# Tuning an antibody Fv against a DUF2442 protein

The target is a DUF2442 domain-containing protein from Bacteroidota: MENKIKIWFDESQIFIKTILGEQKSMPLKWFPKLLNASKEEREDYSISPFGIHWENIDEDLSFEGFNSFSK

The starting antibody Fv is: VH: QVQLQQSGGGSVKPGGSLKLSCSASGFTVSSYLFSWVRQTPEKRLEWVASMMRSGTAFYPDTVKGRFTISRDTVKNIVYLQMSSLRSEDTAMYYCVRKKDNYAYWGQGTTVTVSS VL: DVLLTQTPLSLPVSLGEQASISCRSSQSILSYDGTIFLEWYLQKPGQSPKLLIYKVSNRASGVPDRFSGSGSGTDFTLKISRVEAEDLGIYYCFQSSNGKSTFGGGTKLEIK

Folding the sequences together gives this model.
């Protein structure tokens, strides 16, 4: 079983699935650089204790943001 | 080369305010995670603020509402605005630029809160 | 809130001996991707803290291989295989999880 976060997109949202199986999402429209990014750009990210970082397009999403929106 | 130069410390009475500065050279402050960490006279280390590259800030409950991390990307400075200061806020304050395999610490600036 | 408890608080050693320092978290510190952002710092007298270990077991740049980190769950250990005089100082564990960070209380490594 993989112990990695899963990240995927539809036309309006970014989704994550945590290693505990929790699925959360946020609206892509809040993140224009990510909304307009290519598939390759969206796949090039890193994880920190604070969130998900797309350094090449200068976009960050906080885990707190996912938790607050999904409440 | 990378350098973090701190300023803005000093002595204040309880209830007072101070704004600490961390001037960066050799890199752009908006490209890194920044944190403020303090060391008490008893040598305990305490995290007091972080800012992501996006500008999103995080604080422990002990200082939330009293401390604000901010930055000026033109002057290339990271700030810590401290208000409603208490004696337990007395410490050496460090700004820290962090990446996985290394951390750069400023030289520290002392804040003393006493009557 | 995550509390990190370090033991011992003071660790007297002879030069050349092994040293082991424990750090225990009050709760799980796993990130959403299963990464544990647990670090070890050394503060030598008169200096800022310096990073030794990141992500539990990875040595920071320039750190000698006599330093090793290990652990899982809530129990983490820093080991120094043969203590040298330059290793003396205060060791801190540090964690970041869920947008908050905490330090352990410190362990002073000193000559017996």
């Amino acid at each position: 079983m993989e112990n990695k976060i899963k990240i995927w997109f539809d036309e309006s949202q970014i989704f994550i699935k945590t290693i505990l199986g929790e699925q959360k999402s946020m609206p892509l429209k809040w993140f224009p650089k990510l909304l307009n990014a290519s598939k390759e750009e969206r796949e090039d990210y890193s994880i920190s204790p604070f969130g998900i970082h797309w350094e090449n397009i200068d976009e960050d999403l906080s885990f707190e943001g996912f938790n607050s929106f999904s409440k | 080369q990378v350098q973090l130069q701190q300023s803005g410390g000093g002595s204040v009475k309880p209830g007072g305010s101070l704004k600490l500065s961390c001037s960066a050279s050799g890199f752009t402050v908006s490209s890194y995670l920044f944190s403020w960490v303090r060391q008490t006279p008893e040598k305990r280390l305490e995290w007091v603020a972080s800012m992501m590259r996006s500008g999103t800030a995080f604080y422990p409950d002990t200082v939330k509402g009293r401390f604000t991390i901010s930055r000026d990307t033109v002057k290339n400075i990271v700030y810590l605005q401290m208000s409603s200061l208490r004696s337990e806020d007395t410490a050496m304050y460090y700004c820290v630029r962090k990446k996985d395999n290394y951390a750069y610490w400023g030289q520290g600036t002392t804040v003393t809160v006493s009557s | 809130d995550v509390l990190l408890t370090q033991t011992p608080l003071s660790l007297p050693v002879s030069l050349g001996e092994q040293a082991s320092i424990s750090c225990r978290s009050s709760q799980s510190i796993l990130s959403y991707d299963g990464t544990i952002f647990l670090e070890w710092y050394l503060q030598k007298p008169g200096q800022s803290p310096k990073l030794l270990i990141y992500k539990v077991s990875n040595r920071a740049s320039g750190v000698p291989d006599r330093f090793s980190g290990s652990g899982s769950g809530t129990d983490f250990t820093l080991k120094i295989s043969r203590v040298e005089a330059e290793d003396l100082g205060i060791y801190y564990c540090f964690q970041s999880s869920n947008g908050k960070s905490t330090f352990g209380g410190g362990t002073k490594l000193e000559i017996k």

The site spans strand residues I47, S48, G51–H53 and D58–S62, loop residues P49 and F50, and helical F63, E64, F66 and N67, along with I5, T18–L20 and E22. Numbering is sequential along each chain. Antibody residues are marked VH or VL, and unmarked residues are the target's. All structures and binding effects here are computed, not measured.

## Step 1: VL S96D

The starting design has no reliable pose, so VL S96, in CDR-L3, has no assignable contacts. Aspartate is predicted to be deleterious. The pose remains uncertain, leaving no structural explanation.

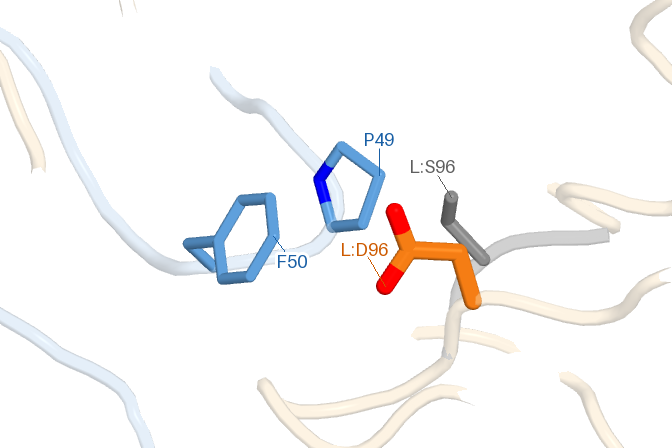
VL S96D near P49 and F50, with the old side chain gray, the new one orange and target residues blue. The close-ups each come from a single predicted structure, whose polar contacts are dashed; the text goes by what most predictions agree on, which may be fewer bonds.

## Step 2: VH L33W, VL F37W and VL K100R

These changes fall in CDR-H1, L1 and L3, again without known contacts. Predicted binding is improved, and this becomes the best design so far. A defined pose appears: both tryptophans lie against S48 and P49, VH W33 also reaches F50, and VL R100 forms a salt bridge with E64. Broader rings and a charge pair plausibly anchor it, though their shares cannot be separated.

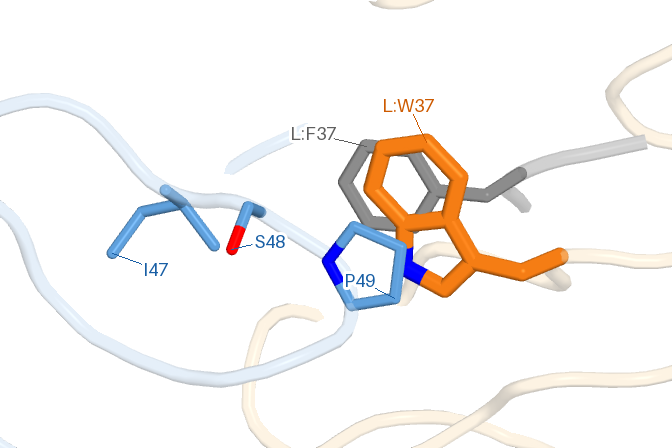
VL F37W beside I47, S48 and P49.

## Step 3: VH M52H, VL W37I and VL S96L

VH M52, in CDR-H2, contacts F50, H53, D60 and S62. VL W37 covers S48 and P49, and VL S96 grazes P49. The predicted effect is strongly negative, and the pose becomes unreliable. Losing the flexible methionine or the broad indole could each undermine packing.

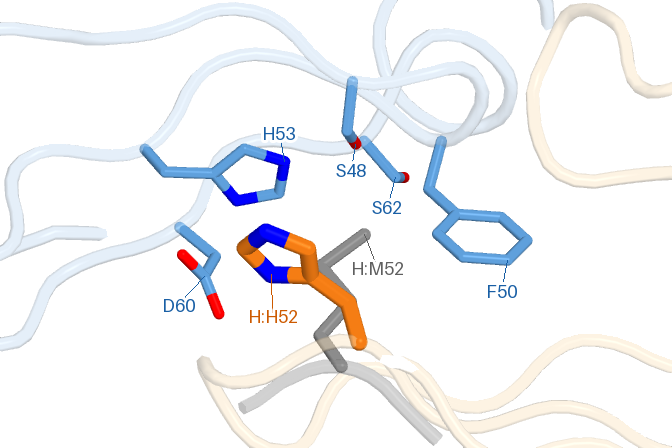
VH M52H laid onto the earlier design's pose, near F50, H53, D60 and S62.

## Step 4: VH D100G, VL S31N and VL N98D

VH D100, in CDR-H3, has no steady contact, and VL S31 brushes I19 and F63. VL N98 touches F63 and makes a backbone hydrogen bond with P49. Predicted binding is essentially unchanged, so the set is not kept. VL D98 loses that bond while VL N31 gains contact with P49, perhaps an even trade.

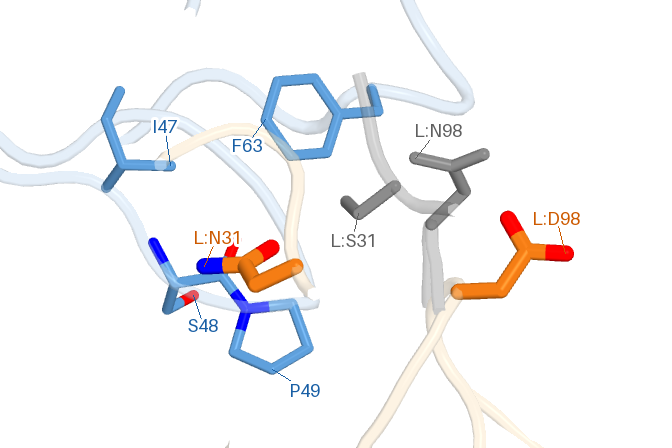
VL N98D and VL S31N near P49 and F63.

## Step 5: VH S50T and VL Y32E

VH S50 sits against F50. VL Y32, in CDR-L1, contacts I16, T18, K24 and F63, and hydrogen-bonds to N67 and the I19 backbone. The pair is predicted to be strongly deleterious. No dependable pose remains. A carboxylate probably suits this partly hydrophobic patch poorly, though threonine's extra methyl could also crowd F50.

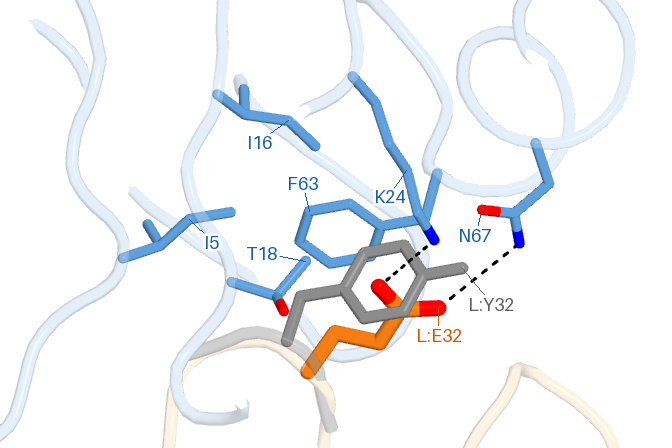
VL Y32E among I16, T18, K24, F63 and N67.

## Step 6: VH F58Y, VL S96T and VL R100N

VH F58 rests on F50, VL S96 skims P49, and VL R100 pairs with E64. Predicted binding is reduced. VH Y58 still meets F50 and VL T96 presses on P49 and F50, but the salt bridge and the VL N98 backbone bond disappear. Short, neutral asparagine probably cannot replace arginine.

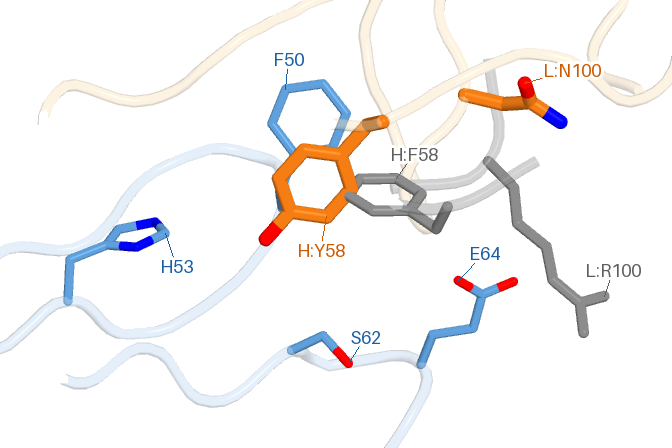
VH F58Y and VL R100N near F50, S62 and E64.

## Step 7: VL S31L and VL N98A

VL S31 lightly touches I19 and F63, while VL N98 engages P49 and F63. The predicted effect is negative. VL L31 meets P49 and VL A98 keeps the backbone bond, but loses F63, and VH W33 leaves F50. Step 4 tolerates similar losses, so contacts alone do not explain this.

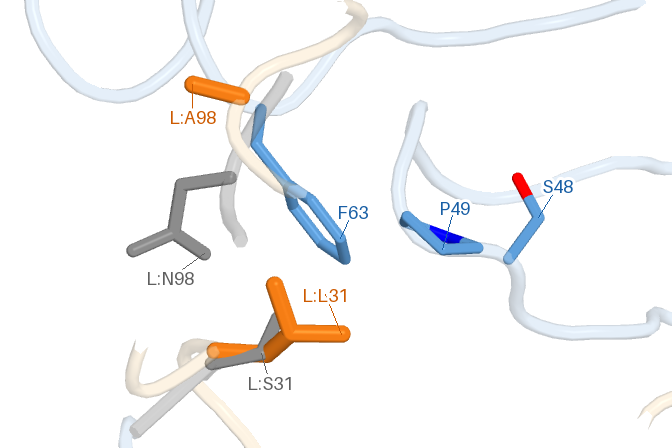
VL N98A and VL S31L near S48, P49 and F63.

## Step 8: VH S54A

VH S54, in CDR-H2, touches and hydrogen-bonds to D60. Predicted binding is greatly improved, making this the best design so far. Alanine nestles against D58, E59 and D60. The backbones of VH A54, G55 and T56 now all bond to D60, as does the VH T56 side chain. Removing the hydroxyl apparently lets the loop close around the carboxylate.

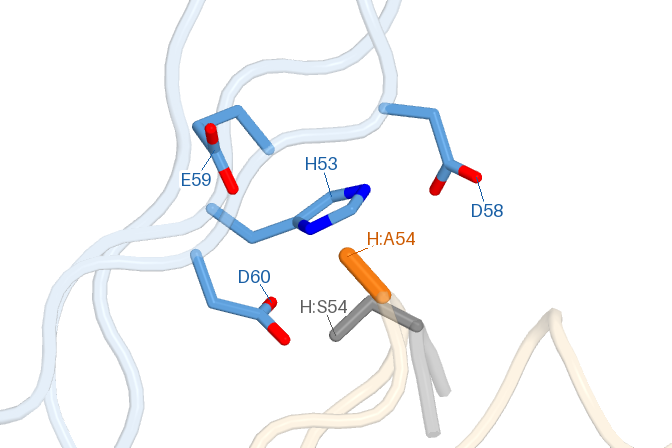
VH S54A beside D58, E59 and D60.

## Step 9: VH W33F, VL Y32Q and VL W37M

The tryptophans cover S48 and P49, with VH W33 also on F50, while VL Y32 spans the T18–F63 patch. Predicted binding falls sharply. Both tryptophan replacements lose S48, and VL Q32 loses the N67 bond. VH G55 releases D60, and VH D61 approaches the like-charged E64, suggesting that the thinner packing shifts the whole interface.

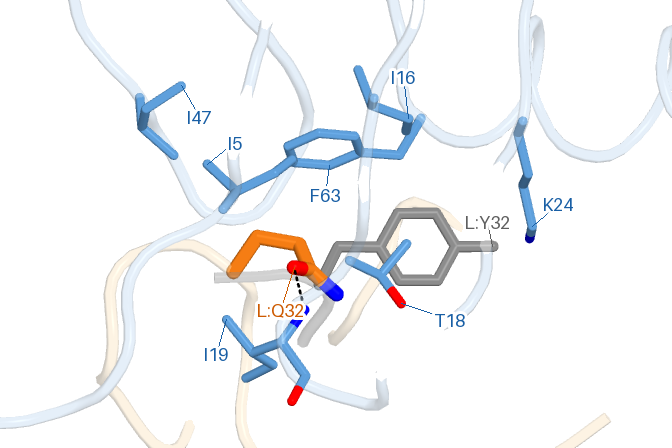
VL Y32Q among I5, T18, I19 and F63.

## Step 10: VL Y32S

Here VL Y32, with its broad packing and bonds to I19 and N67, changes alone. Serine is predicted to be deleterious. It retains F63 and the N67 bond, but loses I16, T18, K24 and the I19 bond. A hydroxyl seems insufficient without the ring.

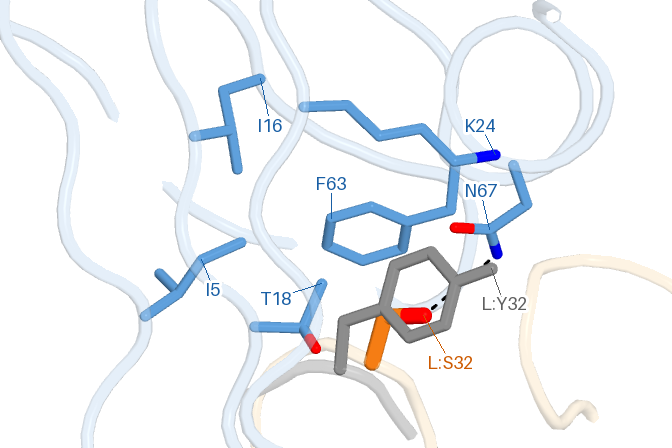
VL Y32S near T18, K24, F63 and N67.

## Step 11: VH K99E

VH K99, in CDR-H3, makes no persistent target contact. Reversing its charge is predicted to be neutral and is not kept. Glutamate also finds no partner, which likely explains the indifference.

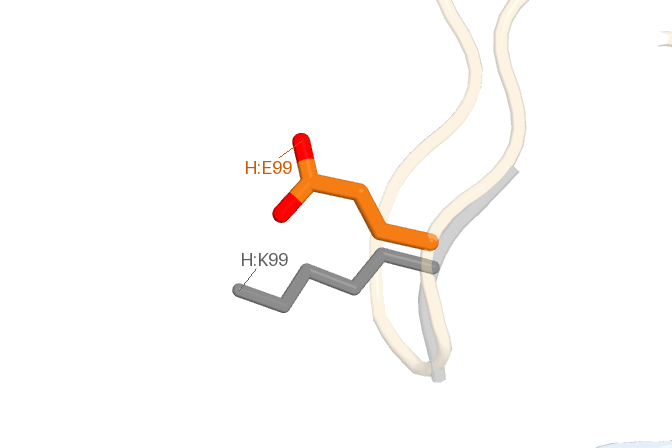
VH K99E, with no target residue close enough to draw.

## Step 12: VL Y32R, VL S96T and VL R100Y

VL Y32 occupies the T18–F63 patch, VL S96 grazes P49, and VL R100 pairs with E64. Together the changes reduce predicted binding. VL R32 keeps both hydrogen bonds and gains a salt bridge to E22, but VL Y100 trades its bridge for a hydrogen bond. VL L30 leaves I19 and L20, and the VL N98 backbone bond goes. These losses seem to outweigh the new charge pair.

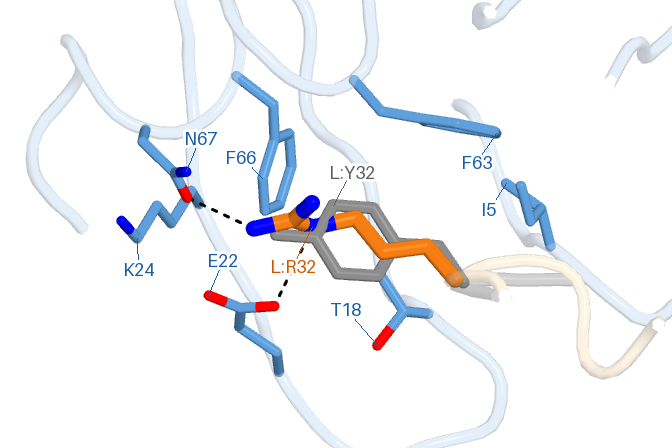
VL Y32R among T18, E22, F63, F66 and N67.

## Step 13: VL W37Y

VL W37 lies across S48 and P49. With tyrosine, predicted binding is about the same, and tryptophan stays. The smaller ring loses S48 but keeps P49, suggesting that aromatic contact with the proline is what counts.

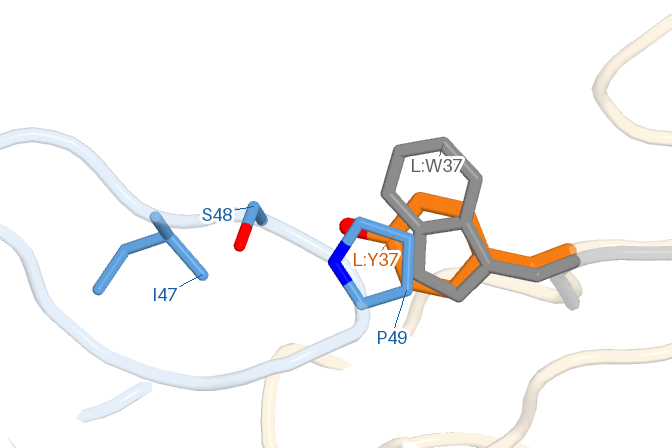
VL W37Y beside I47, S48 and P49.

## Step 14: VH W33A and VH R53Q

VH W33 covers S48, P49 and F50, while VH R53 touches H53 and forms a salt bridge with E55. The pair is predicted to be beneficial and gives the new best design so far. Alanine retains only F50, and glutamine only H53. Fewer contacts do not explain a gain, but smaller side chains may let the heavy chain seat more comfortably.

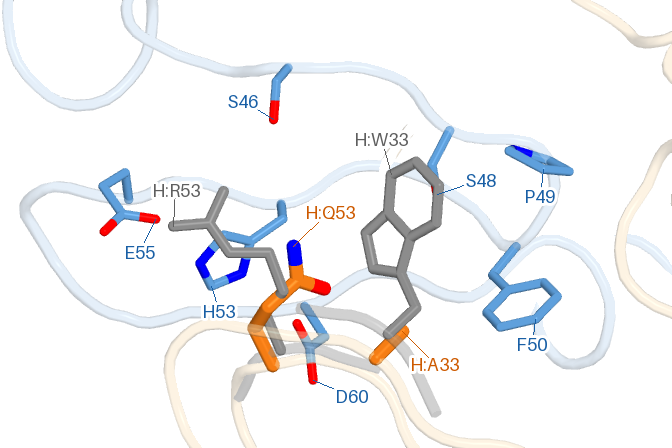
VH R53Q and VH W33A near P49, F50, H53 and E55.

## Step 15: VH Q53R, VH K99E and VL S97I

VH Q53 rests on H53, VH K99 has no steady partner, and VL S97 brushes P49. The predicted effect is negative. VL I97 adds little, and VH E99 remains unengaged. VH R53 turns to E55, while VH M52 loses G51 and L61 and VH G55 releases D60, suggesting a displaced CDR-H2.

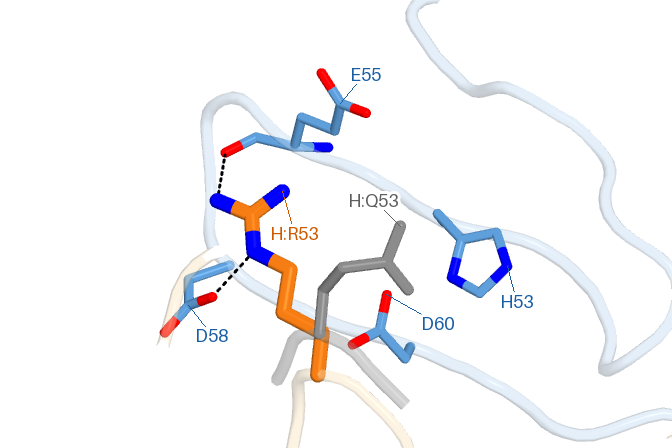
VH Q53R near H53, E55, D58 and D60.

## Step 16: VL S96M

VL S96 makes only glancing contact with P49. Methionine is predicted to be deleterious. It contacts P49 more fully, but the VL N98 backbone bond is lost, as is the packing of VH F58 and VL R100 against E64. Extra bulk may push CDR-L3 out of position.

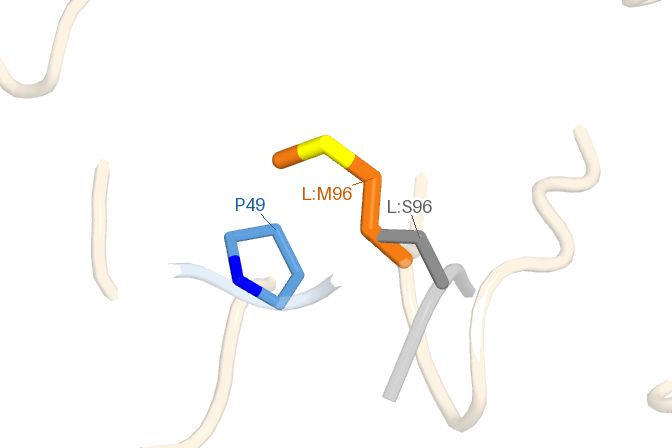
VL S96M beside P49.

## Step 17: VH Q53R

VH Q53, which lies against H53, now changes alone. Predicted binding is greatly reduced. Arginine hydrogen-bonds to S46 and H53 and regains the E55 bridge, yet VH F58 and VL R100 lose their packing on E64. Reaching those partners may tilt the Fv. With VH A33 present, glutamine is clearly preferred.

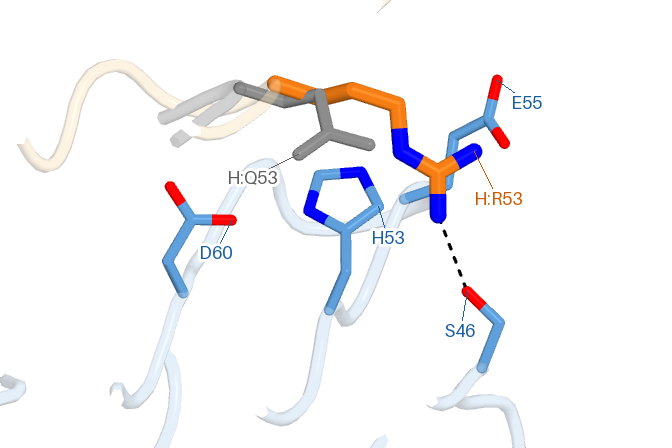
VH Q53R among S46, H53, E55 and D60.

## What this target wants

The best design overall comes from step 14. It carries VH L33A, R53Q and S54A with VL F37W and K100R, and is predicted to bind far better than the start: VH: QVQLQQSGGGSVKPGGSLKLSCSASGFTVSSYAFSWVRQTPEKRLEWVASMMQAGTAFYPDTVKGRFTISRDTVKNIVYLQMSSLRSEDTAMYYCVRKKDNYAYWGQGTTVTVSS VL: DVLLTQTPLSLPVSLGEQASISCRSSQSILSYDGTIWLEWYLQKPGQSPKLLIYKVSNRASGVPDRFSGSGSGTDFTLKISRVEAEDLGIYYCFQSSNGRSTFGGGTKLEIK

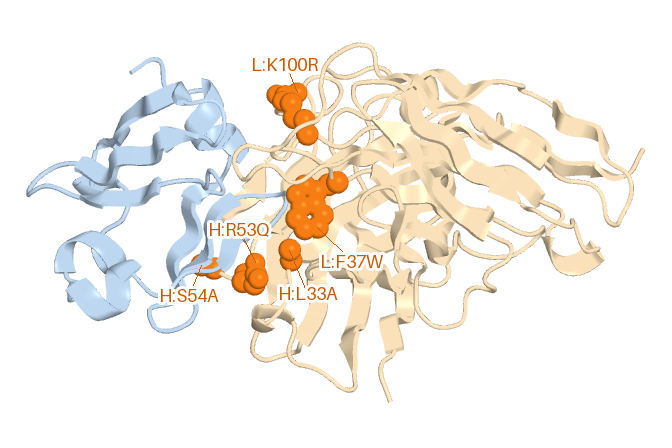
The final complex, with the target pale blue, the antibody pale orange and side chains that differ from the start as orange spheres.

The predictions favor a CDR-H2 that wraps D60, with alanine at VH 54, backbone bonds from VH 54–56, and neutral glutamine at VH 53 against H53. F50 is surrounded by VH A33, S50, M52, F58 and K98, a largely nonpolar fit that needs no large ring at VH 33 in this design.

On the light chain, they favor tyrosine at VL 32 for T18, F63 and N67, and tryptophan or tyrosine at VL 37 against P49. The backbones of VL N98 and G99 also bind P49, and arginine at VL 100 pairs with E64.

They argue against enlarging or charging VL S96, removing the ring at VL 32, and restoring arginine at VH 53. Here an added salt bridge can accompany weaker predicted binding, so each new contact must be weighed against what moves elsewhere.